# Mutating a nanobody against a Pseudodesulfovibrio response regulator receiver

The target is a response regulator receiver from Pseudodesulfovibrio.

Target sequence: MKILLVDDEVELVSAMAERLQLRGYDADWTDSGDDALVMARTCSYDLAVLDIRMPKISGLELKRRLFELCPSMKFIFLSGQGSESDFKEGCAGGVCYLIKPIRIEDLVARIEEDATHGGDQ

Starting nanobody: QVQLVESGGGSVQAGGSLRLSCAASGSVSRLKQFGWFRQAPGKEREGVAALSSVLGSTYYADSVKGRFTVSLDNAKNTVYLQMNSLKPEDTALYYCAAANGVSRVNLLEIIYRYWGQGTQVTVSA

In silico complex, binder last:
Amino acid sequence: MKILLVDDEVELVSAMAERLQLRGYDADWTDSGDDALVMARTCSYDLAVLDIRMPKISGLELKRRLFELCPSMKFIFLSGQGSESDFKEGCAGGVCYLIKPIRIEDLVARIEEDATHGGDQ
Amino acid sequence: QVQLVESGGGSVQAGGSLRLSCAASGSVSRLKQFGWFRQAPGKEREGVAALSSVLGSTYYADSVKGRFTVSLDNAKNTVYLQMNSLKPEDTALYYCAAANGVSRVNLLEIIYRYWGQGTQVTVSA
């Protein structure tokens, strides 16, 4: 499983990628939605972990573009506490959500849940 | 495991040139971005140049723009820093660094996971 993390908070996203790598995951990161699209052109990523609020492009719009490019890709969204309460941690309609601040154990649990139930859609 | 080893440092007179090399070994396929940093005695380490192997783009600190060129030889897994028109203020310990991701804030130390031990560059007046 190869993972792409996208979040404009560079220190956060680079640390998350490192923690996933220490747990044996193949994880890359970027702080730019435009760069994420370039990196994903080969469709080598199985999962994208996307921050919802980013400059220039929201995580939701980025997911739409990544899905058009790579229809087999799965998604986890990261939502801030300042976001609306409509986002609950969990999975609905093949999309999973986590509420910031993110514990690495919770991210790993969602990753493993997606791997187990990836065909439910 | 990734190892980065710098070489090519030395002493030159102002106006001279040096070419630094950074050989990467180990799990090099996960390296997406390379940076050169420098630290003069008594100063904070600062970013000098960066190269994204994924995007093919380069970036330079204003103080070196037009004088320094960063490049990558994929076949040798070696990053170079060509330093021309050297000035005494370029005197520093130069470090190679690599990251497992891509950032537009490419001279920020915290994004670079792997570091070399440094090579000394001394520019005399």

Every complex here is a computed model, and every binding outcome is a prediction drawn from it rather than a measurement.

## Step 1: Gly101Ser and Val102Leu

Gly101Ser and Val102Leu, both in the binder's CDR3 loop, are predicted to destabilize the complex severely. In the starting design, Gly101 grazes the target's Trp29, while Val102 hydrogen-bonds through its backbone to target Trp29 and Thr30 and rests against Met39. The variant cannot be placed reliably. Larger side chains may crowd this close approach to a target strand, though neither mutation is tested alone. The starting design stays.

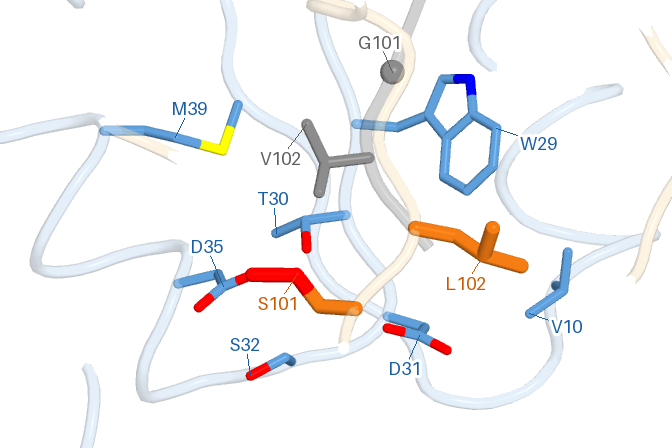
Gly101Ser and Val102Leu near target Trp29, Thr30 and Met39, with old side chains in gray, new ones in orange and target residues in blue. Each close-up shows one of several predicted models, with close polar atoms joined by dashes; the discussion ignores those that don't recur across predictions.

## Step 2: Leu55Tyr, Asn100Ser and Val105Asn

Combining Leu55Tyr in CDR2 with Asn100Ser and Val105Asn in CDR3 is predicted to destabilize the complex. Originally, Leu55 lies against the target helix at Asp35 and Val38, Asn100 hydrogen-bonds to target Trp29, and Val105 skims target Asp31.

The variant sits differently on the target. Tyr55 hydrogen-bonds to target Trp29 and the Ser14 backbone, Ser100 bonds to target Thr30 and Asp35, and Asn105 just reaches target Lys2 and Asp26. These polar contacts apparently do not make up for the original fit, and the mutations are dropped.

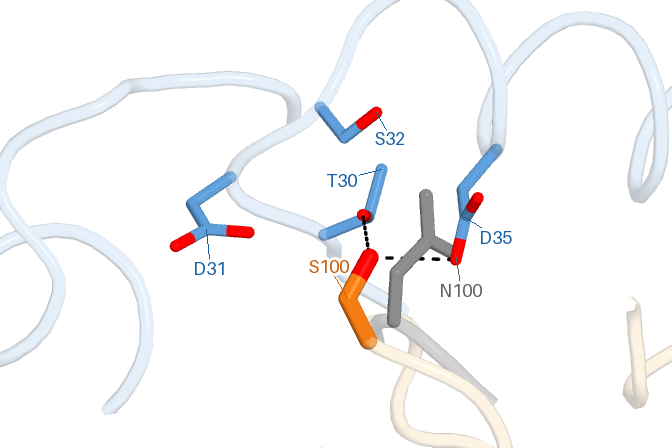
Asn100Ser near target Thr30 and Asp35, with the old binder laid onto the new pose.

## Step 3: Arg30Ser and Asn100Tyr

A large destabilization is predicted for Arg30Ser in CDR1 together with Asn100Tyr. Before the change, the binder's Arg30 only brushes target Gln21, whereas Asn100 makes its hydrogen bond to target Trp29. A tyrosine ring may be too bulky there, but the variant yields no trustworthy pose in which to check. Neither mutation is kept.

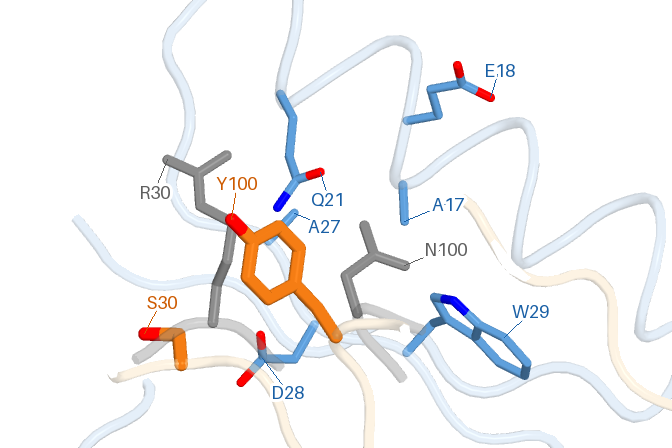
Asn100Tyr and Arg30Ser near target Gln21 and Trp29, with the variant laid onto the earlier design's pose.

## Step 4: Lys32Arg, Gly101Ala and Val102Leu

Lys32Arg in CDR1, with Gly101Ala and Val102Leu, is predicted to destabilize the complex greatly. Lys32 forms a salt bridge with target Asp28, close to the like charge of target Lys2, and arginine preserves its positive charge. As in step 1, binder positions 101 and 102 both grow and the pose becomes uncertain. That suggests limited room beside target Trp29, without clearing Arg32 of blame. The set is discarded.

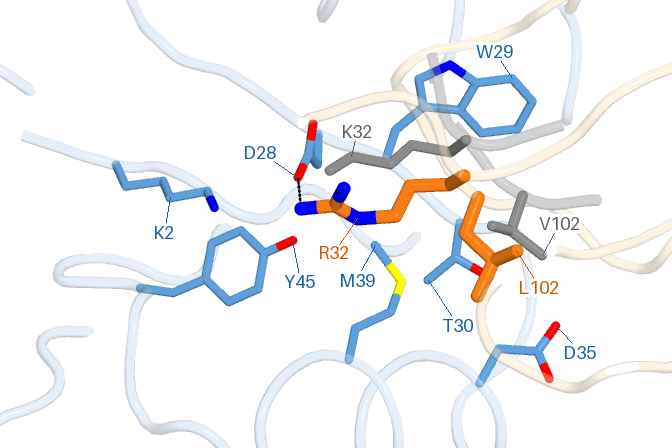
Val102Leu and Lys32Arg with target Lys2, Asp28, Trp29 and Met39.

## Step 5: Leu55Ile, Leu108Met and Arg113Leu

With Leu55Ile and the CDR3 mutations Leu108Met and Arg113Leu, the complex is predicted to be far less stable. Leu113 still lies against target Glu18, but cannot form arginine's salt bridge. Ile55 keeps target Asp35 and loses Val38, and Met108 gives up a faint contact with target Val10.

Elsewhere, Asn100 gains a backbone hydrogen bond to target Trp29, and Ile110 and Ile111 pick up target Trp29 and Ser14, respectively. The lost charge pair and helix contact plausibly outweigh these gains. The starting design remains the best design so far.

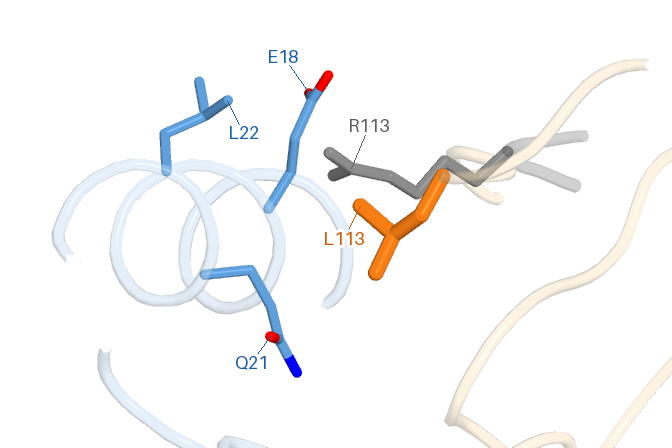
Arg113Leu beside target Glu18, Gln21 and Leu22.

## Step 6: Val102Lys and Ile111Gln

Val102Lys and Ile111Gln, both in CDR3, are predicted to destabilize the complex sharply. The original residues cover hydrophobic surface: Val102 meets target Met39, and Ile111 meets target Val10 and Trp29. Burying a charge or an amide without a partner is costly, which may be why no dependable pose emerges. Both mutations are left behind.

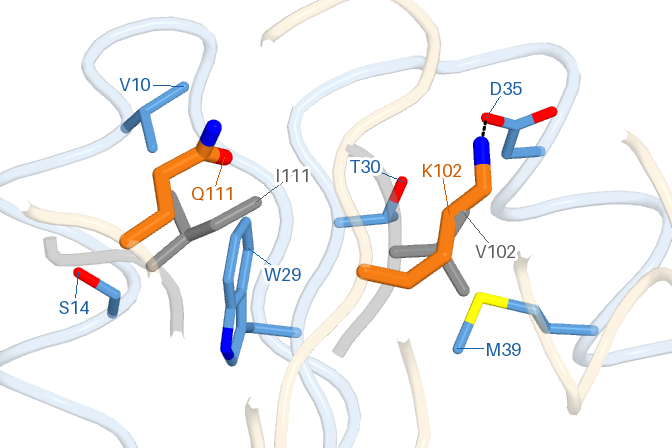
Val102Lys and Ile111Gln with target Val10, Trp29 and Met39.

## Step 7: Leu55Phe and Ile111Leu

The prediction for Leu55Phe with Ile111Leu is a strongly destabilized complex. Phe55 still meets target Asp35 and Val38, and Leu111 still meets target Val10 and Trp29, although the binder's Val102 loses touch with target Met39. Side-chain shape may matter as well as hydrophobicity, but the contacts hardly explain so large a drop. The pair is not kept.

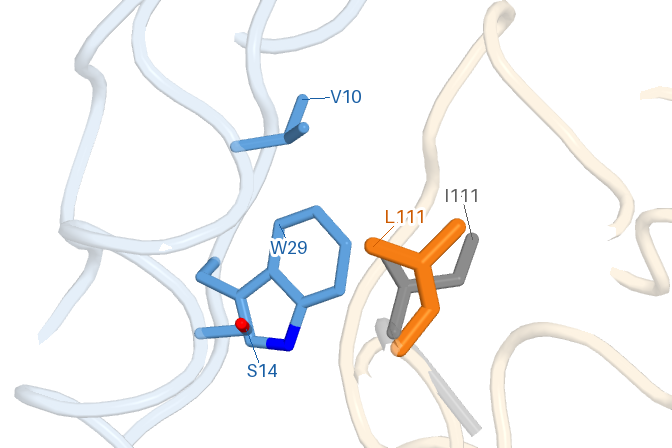
Ile111Leu beside target Val10, Ser14 and Trp29.

## Step 8: Val102Ile and Arg104Tyr

Together, Val102Ile and Arg104Tyr in CDR3 are predicted to destabilize the complex heavily. Ile102 retains valine's contacts and adds a backbone hydrogen bond to target Asp31. Tyr104 leans on that same aspartate, but Arg104's salt bridge to target Asp35 is gone. Losing a positive charge over this acidic patch seems the likelier cause, though it is not isolated. The starting design stands.

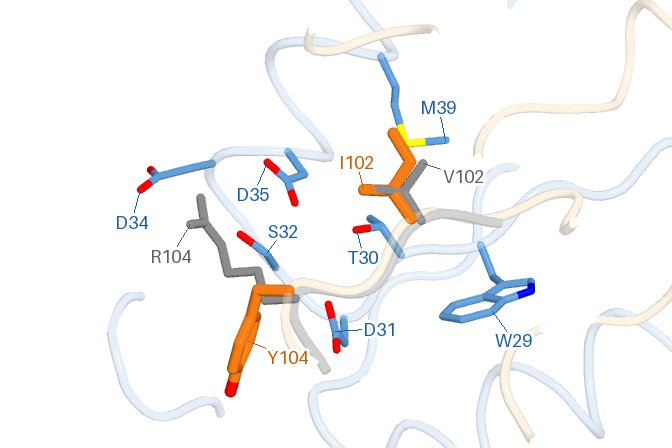
Val102Ile and Arg104Tyr with target Trp29, Asp31, Asp35 and Met39.

## Step 9: Leu55Ile, Ser103Gln and Val105Gln

Predicted stability falls steeply with Leu55Ile, Ser103Gln and Val105Gln. In CDR3, Ser103 sits against target Trp29 and hydrogen-bonds to Asp31; the longer glutamine keeps only the tryptophan contact. Gln105 makes no lasting contact, Ile55 retains both target helix partners this time, and Val102 gains target Asp35. Serine's short reach may be what suits the bond to Asp31. None of these mutations carries forward.

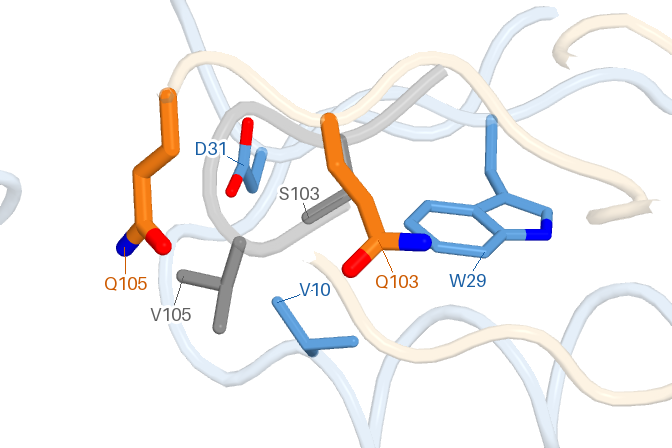
Ser103Gln and Val105Gln near target Val10, Trp29 and Asp31.

## Step 10: Gly101Tyr, Ser103Lys and Ile110Tyr

The CDR3 mutations Gly101Tyr, Ser103Lys and Ile110Tyr are predicted to destabilize the complex by a wide margin. Two small residues beside target Trp29 become large, and a ring replaces the isoleucine resting on target Glu11. Crowding is a reasonable guess, but the modeled placement is too uncertain to show it. The design is left as it was.

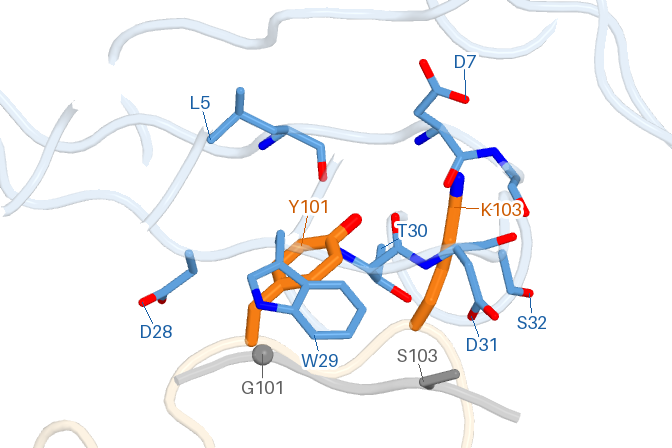
Ser103Lys and Gly101Tyr near target Trp29 and Asp31, with the variant laid onto the earlier design's pose.

## Step 11: Ser103Lys and Tyr114Pro

Pairing Ser103Lys with Tyr114Pro, also in CDR3, is predicted to destabilize the complex severely. Lysine might seem a match for target Asp31, but it is much longer than the serine that bonds there. Tyr114 has only a glancing contact with target Gln21, yet proline could distort the loop's backbone. With no reliable pose, either explanation remains possible. Both mutations are dropped.

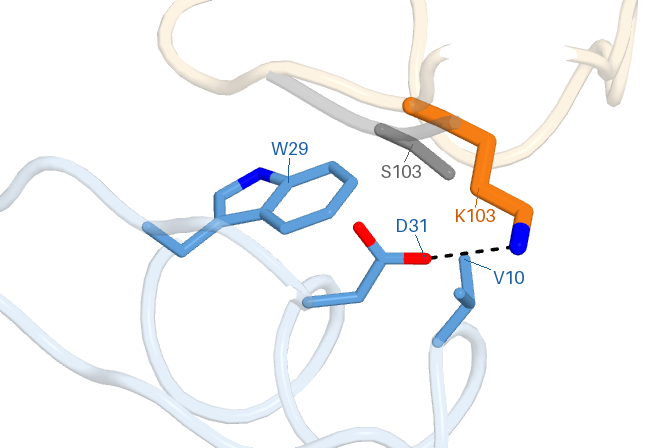
Ser103Lys beside target Val10, Trp29 and Asp31.

## Step 12: Asn100Ser and Ile110Leu

Asn100Ser and Ile110Leu are predicted to leave stability essentially unchanged. Ser100 hydrogen-bonds to target Gln21 in place of Trp29, and Leu110 rests on target Glu11 as isoleucine does. Trading one hydrogen bond for another while preserving the packing would fit this even result. The starting design is still the best design so far.

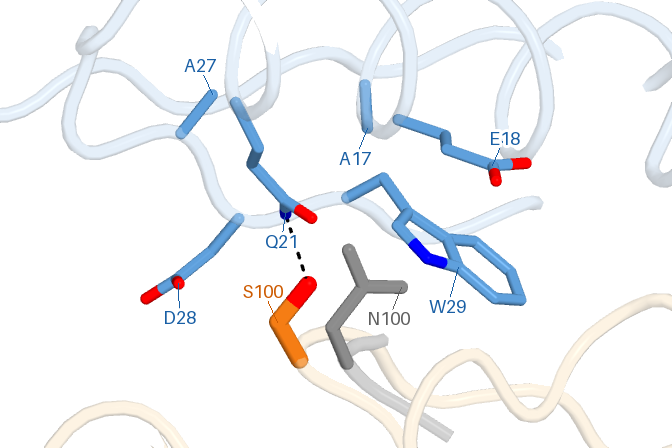
Asn100Ser near target Gln21, Ala27 and Trp29.

## Step 13: Leu31Ile, Ala99Val and Val105Arg

Leu31Ile in CDR1, with Ala99Val and Val105Arg in CDR3, is predicted to stabilize the complex. Val99 reaches target Trp29, where alanine makes no consistent contact. While Val105 only skims target Asp31, Arg105 forms a salt bridge with it, hydrogen-bonds to the target's Asp8 backbone and lies along Val10. Binder position 31 has no stable contact before or after.

Asn100 also gains a backbone hydrogen bond with target Trp29, Val102 meets target Asp35, and Arg113 bonds to target Gln21. Better cover for the tryptophan and a charge matched to the acidic patch may both help, but their shares are unknown. All three mutations carry forward into the new best design so far.

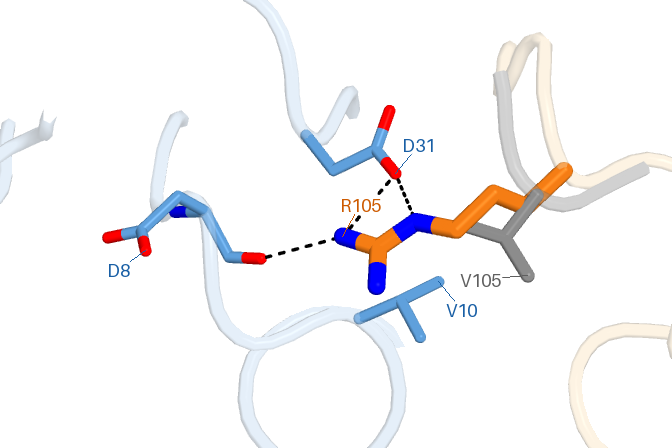
Val105Arg with target Asp8, Val10 and Asp31.

## Step 14: Arg30His, Asn100Asp and Arg113Tyr

Added to the step 13 design, Arg30His, Asn100Asp and Arg113Tyr are predicted to destabilize the complex greatly. Asn100 here hydrogen-bonds to target Gln21 and the backbones of Ala27 and Trp29. Asp100 keeps only the Gln21 bond and brings a negative charge near target Asp28.

His30 gains a hydrogen bond to target Asp26, and Tyr113 bonds to target Glu18 instead of Gln21. Packing shifts elsewhere, with losses that include Ile111 against target Trp29. All three mutations make the binder more negative, which probably suits this acidic surface poorly. The step 13 design stays.

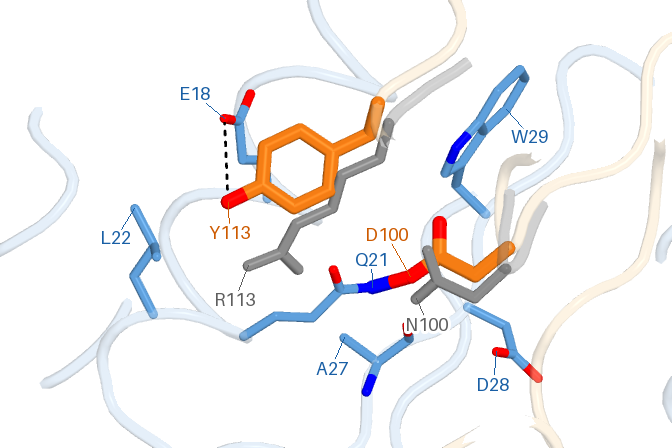
Asn100Asp and Arg113Tyr with target Glu18, Gln21, Asp28 and Trp29.

## Step 15: Glu109Pro and Ile110Leu

On the step 13 design, the CDR3 mutations Glu109Pro and Ile110Leu are predicted to stabilize the complex. The contacts do not show why: neither residue at binder position 109 holds onto the target, and Leu110 keeps the contact with target Glu11. Proline might stiffen the loop, or removing glutamate might ease repulsion. Ile110Leu also appears in the neutral step 12, which hints at Pro109 without isolating it. Both mutations are kept.

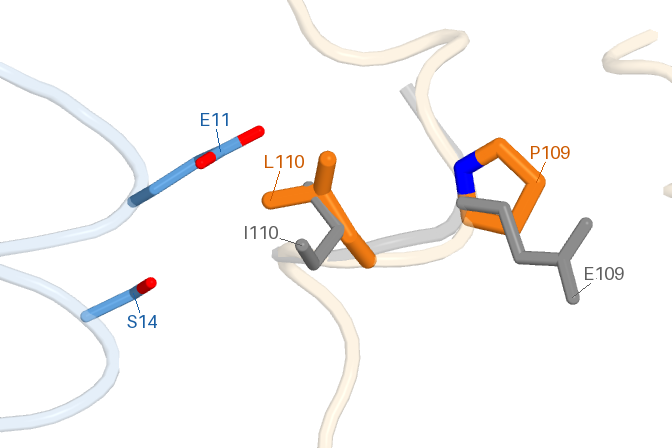
Ile110Leu and Glu109Pro near target Glu11 and Ser14.

## The design with Leu31Ile, Ala99Val, Val105Arg, Glu109Pro and Ile110Leu

The best design overall combines the mutations of steps 13 and 15. Its complex is predicted to be far more stable than the starting one, and its interface is modeled with confidence.

Final nanobody: QVQLVESGGGSVQAGGSLRLSCAASGSVSRIKQFGWFRQAPGKEREGVAALSSVLGSTYYADSVKGRFTVSLDNAKNTVYLQMNSLKPEDTALYYCAAVNGVSRRNLLPLIYRYWGQGTQVTVSA

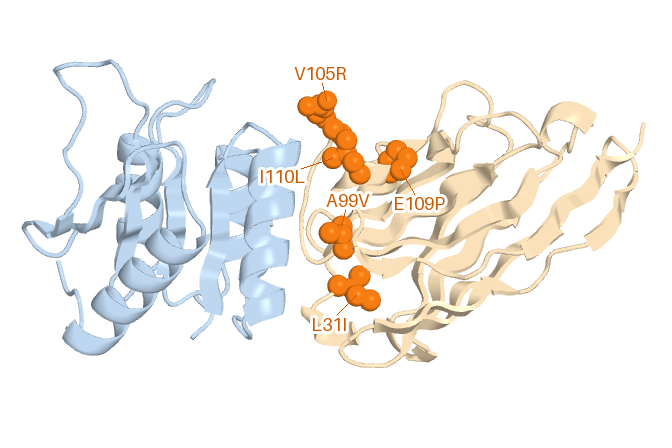
The whole final complex, with the target in pale blue, the binder in pale orange and side chains that differ from the start as orange spheres.

## What this target wants from a binder

The predictions favor a CDR3 that runs closely along the target's Trp29 strand. The binder's Asn100 and Val102 supply backbone hydrogen bonds, while Val99, Ser103 and Ile111 surround the tryptophan. The favored pattern is aliphatic side chains at binder positions 99, 102, 110 and 111, a small neutral polar residue at 100, glycine at 101 and serine at 103. In CDR2, hydrophobic Val54 and Leu55 cover the target helix at Asp35, Val38 and Met39.

Around this core, the models favor positive charge: Lys32 pairs with target Asp28, Arg104 pairs with target Asp35, and Arg113 hydrogen-bonds to target Gln21. Arg105 and Pro109 both belong to favored combinations, though Arg105's contacts from step 13 are not evident in the final model.

The predictions argue against bulk at binder positions 101 and 103, polar replacements at 102 and 111, an acid at 100, and removing the arginines at 104 and 113. Because every step changes several residues, these preferences are inferences from combinations.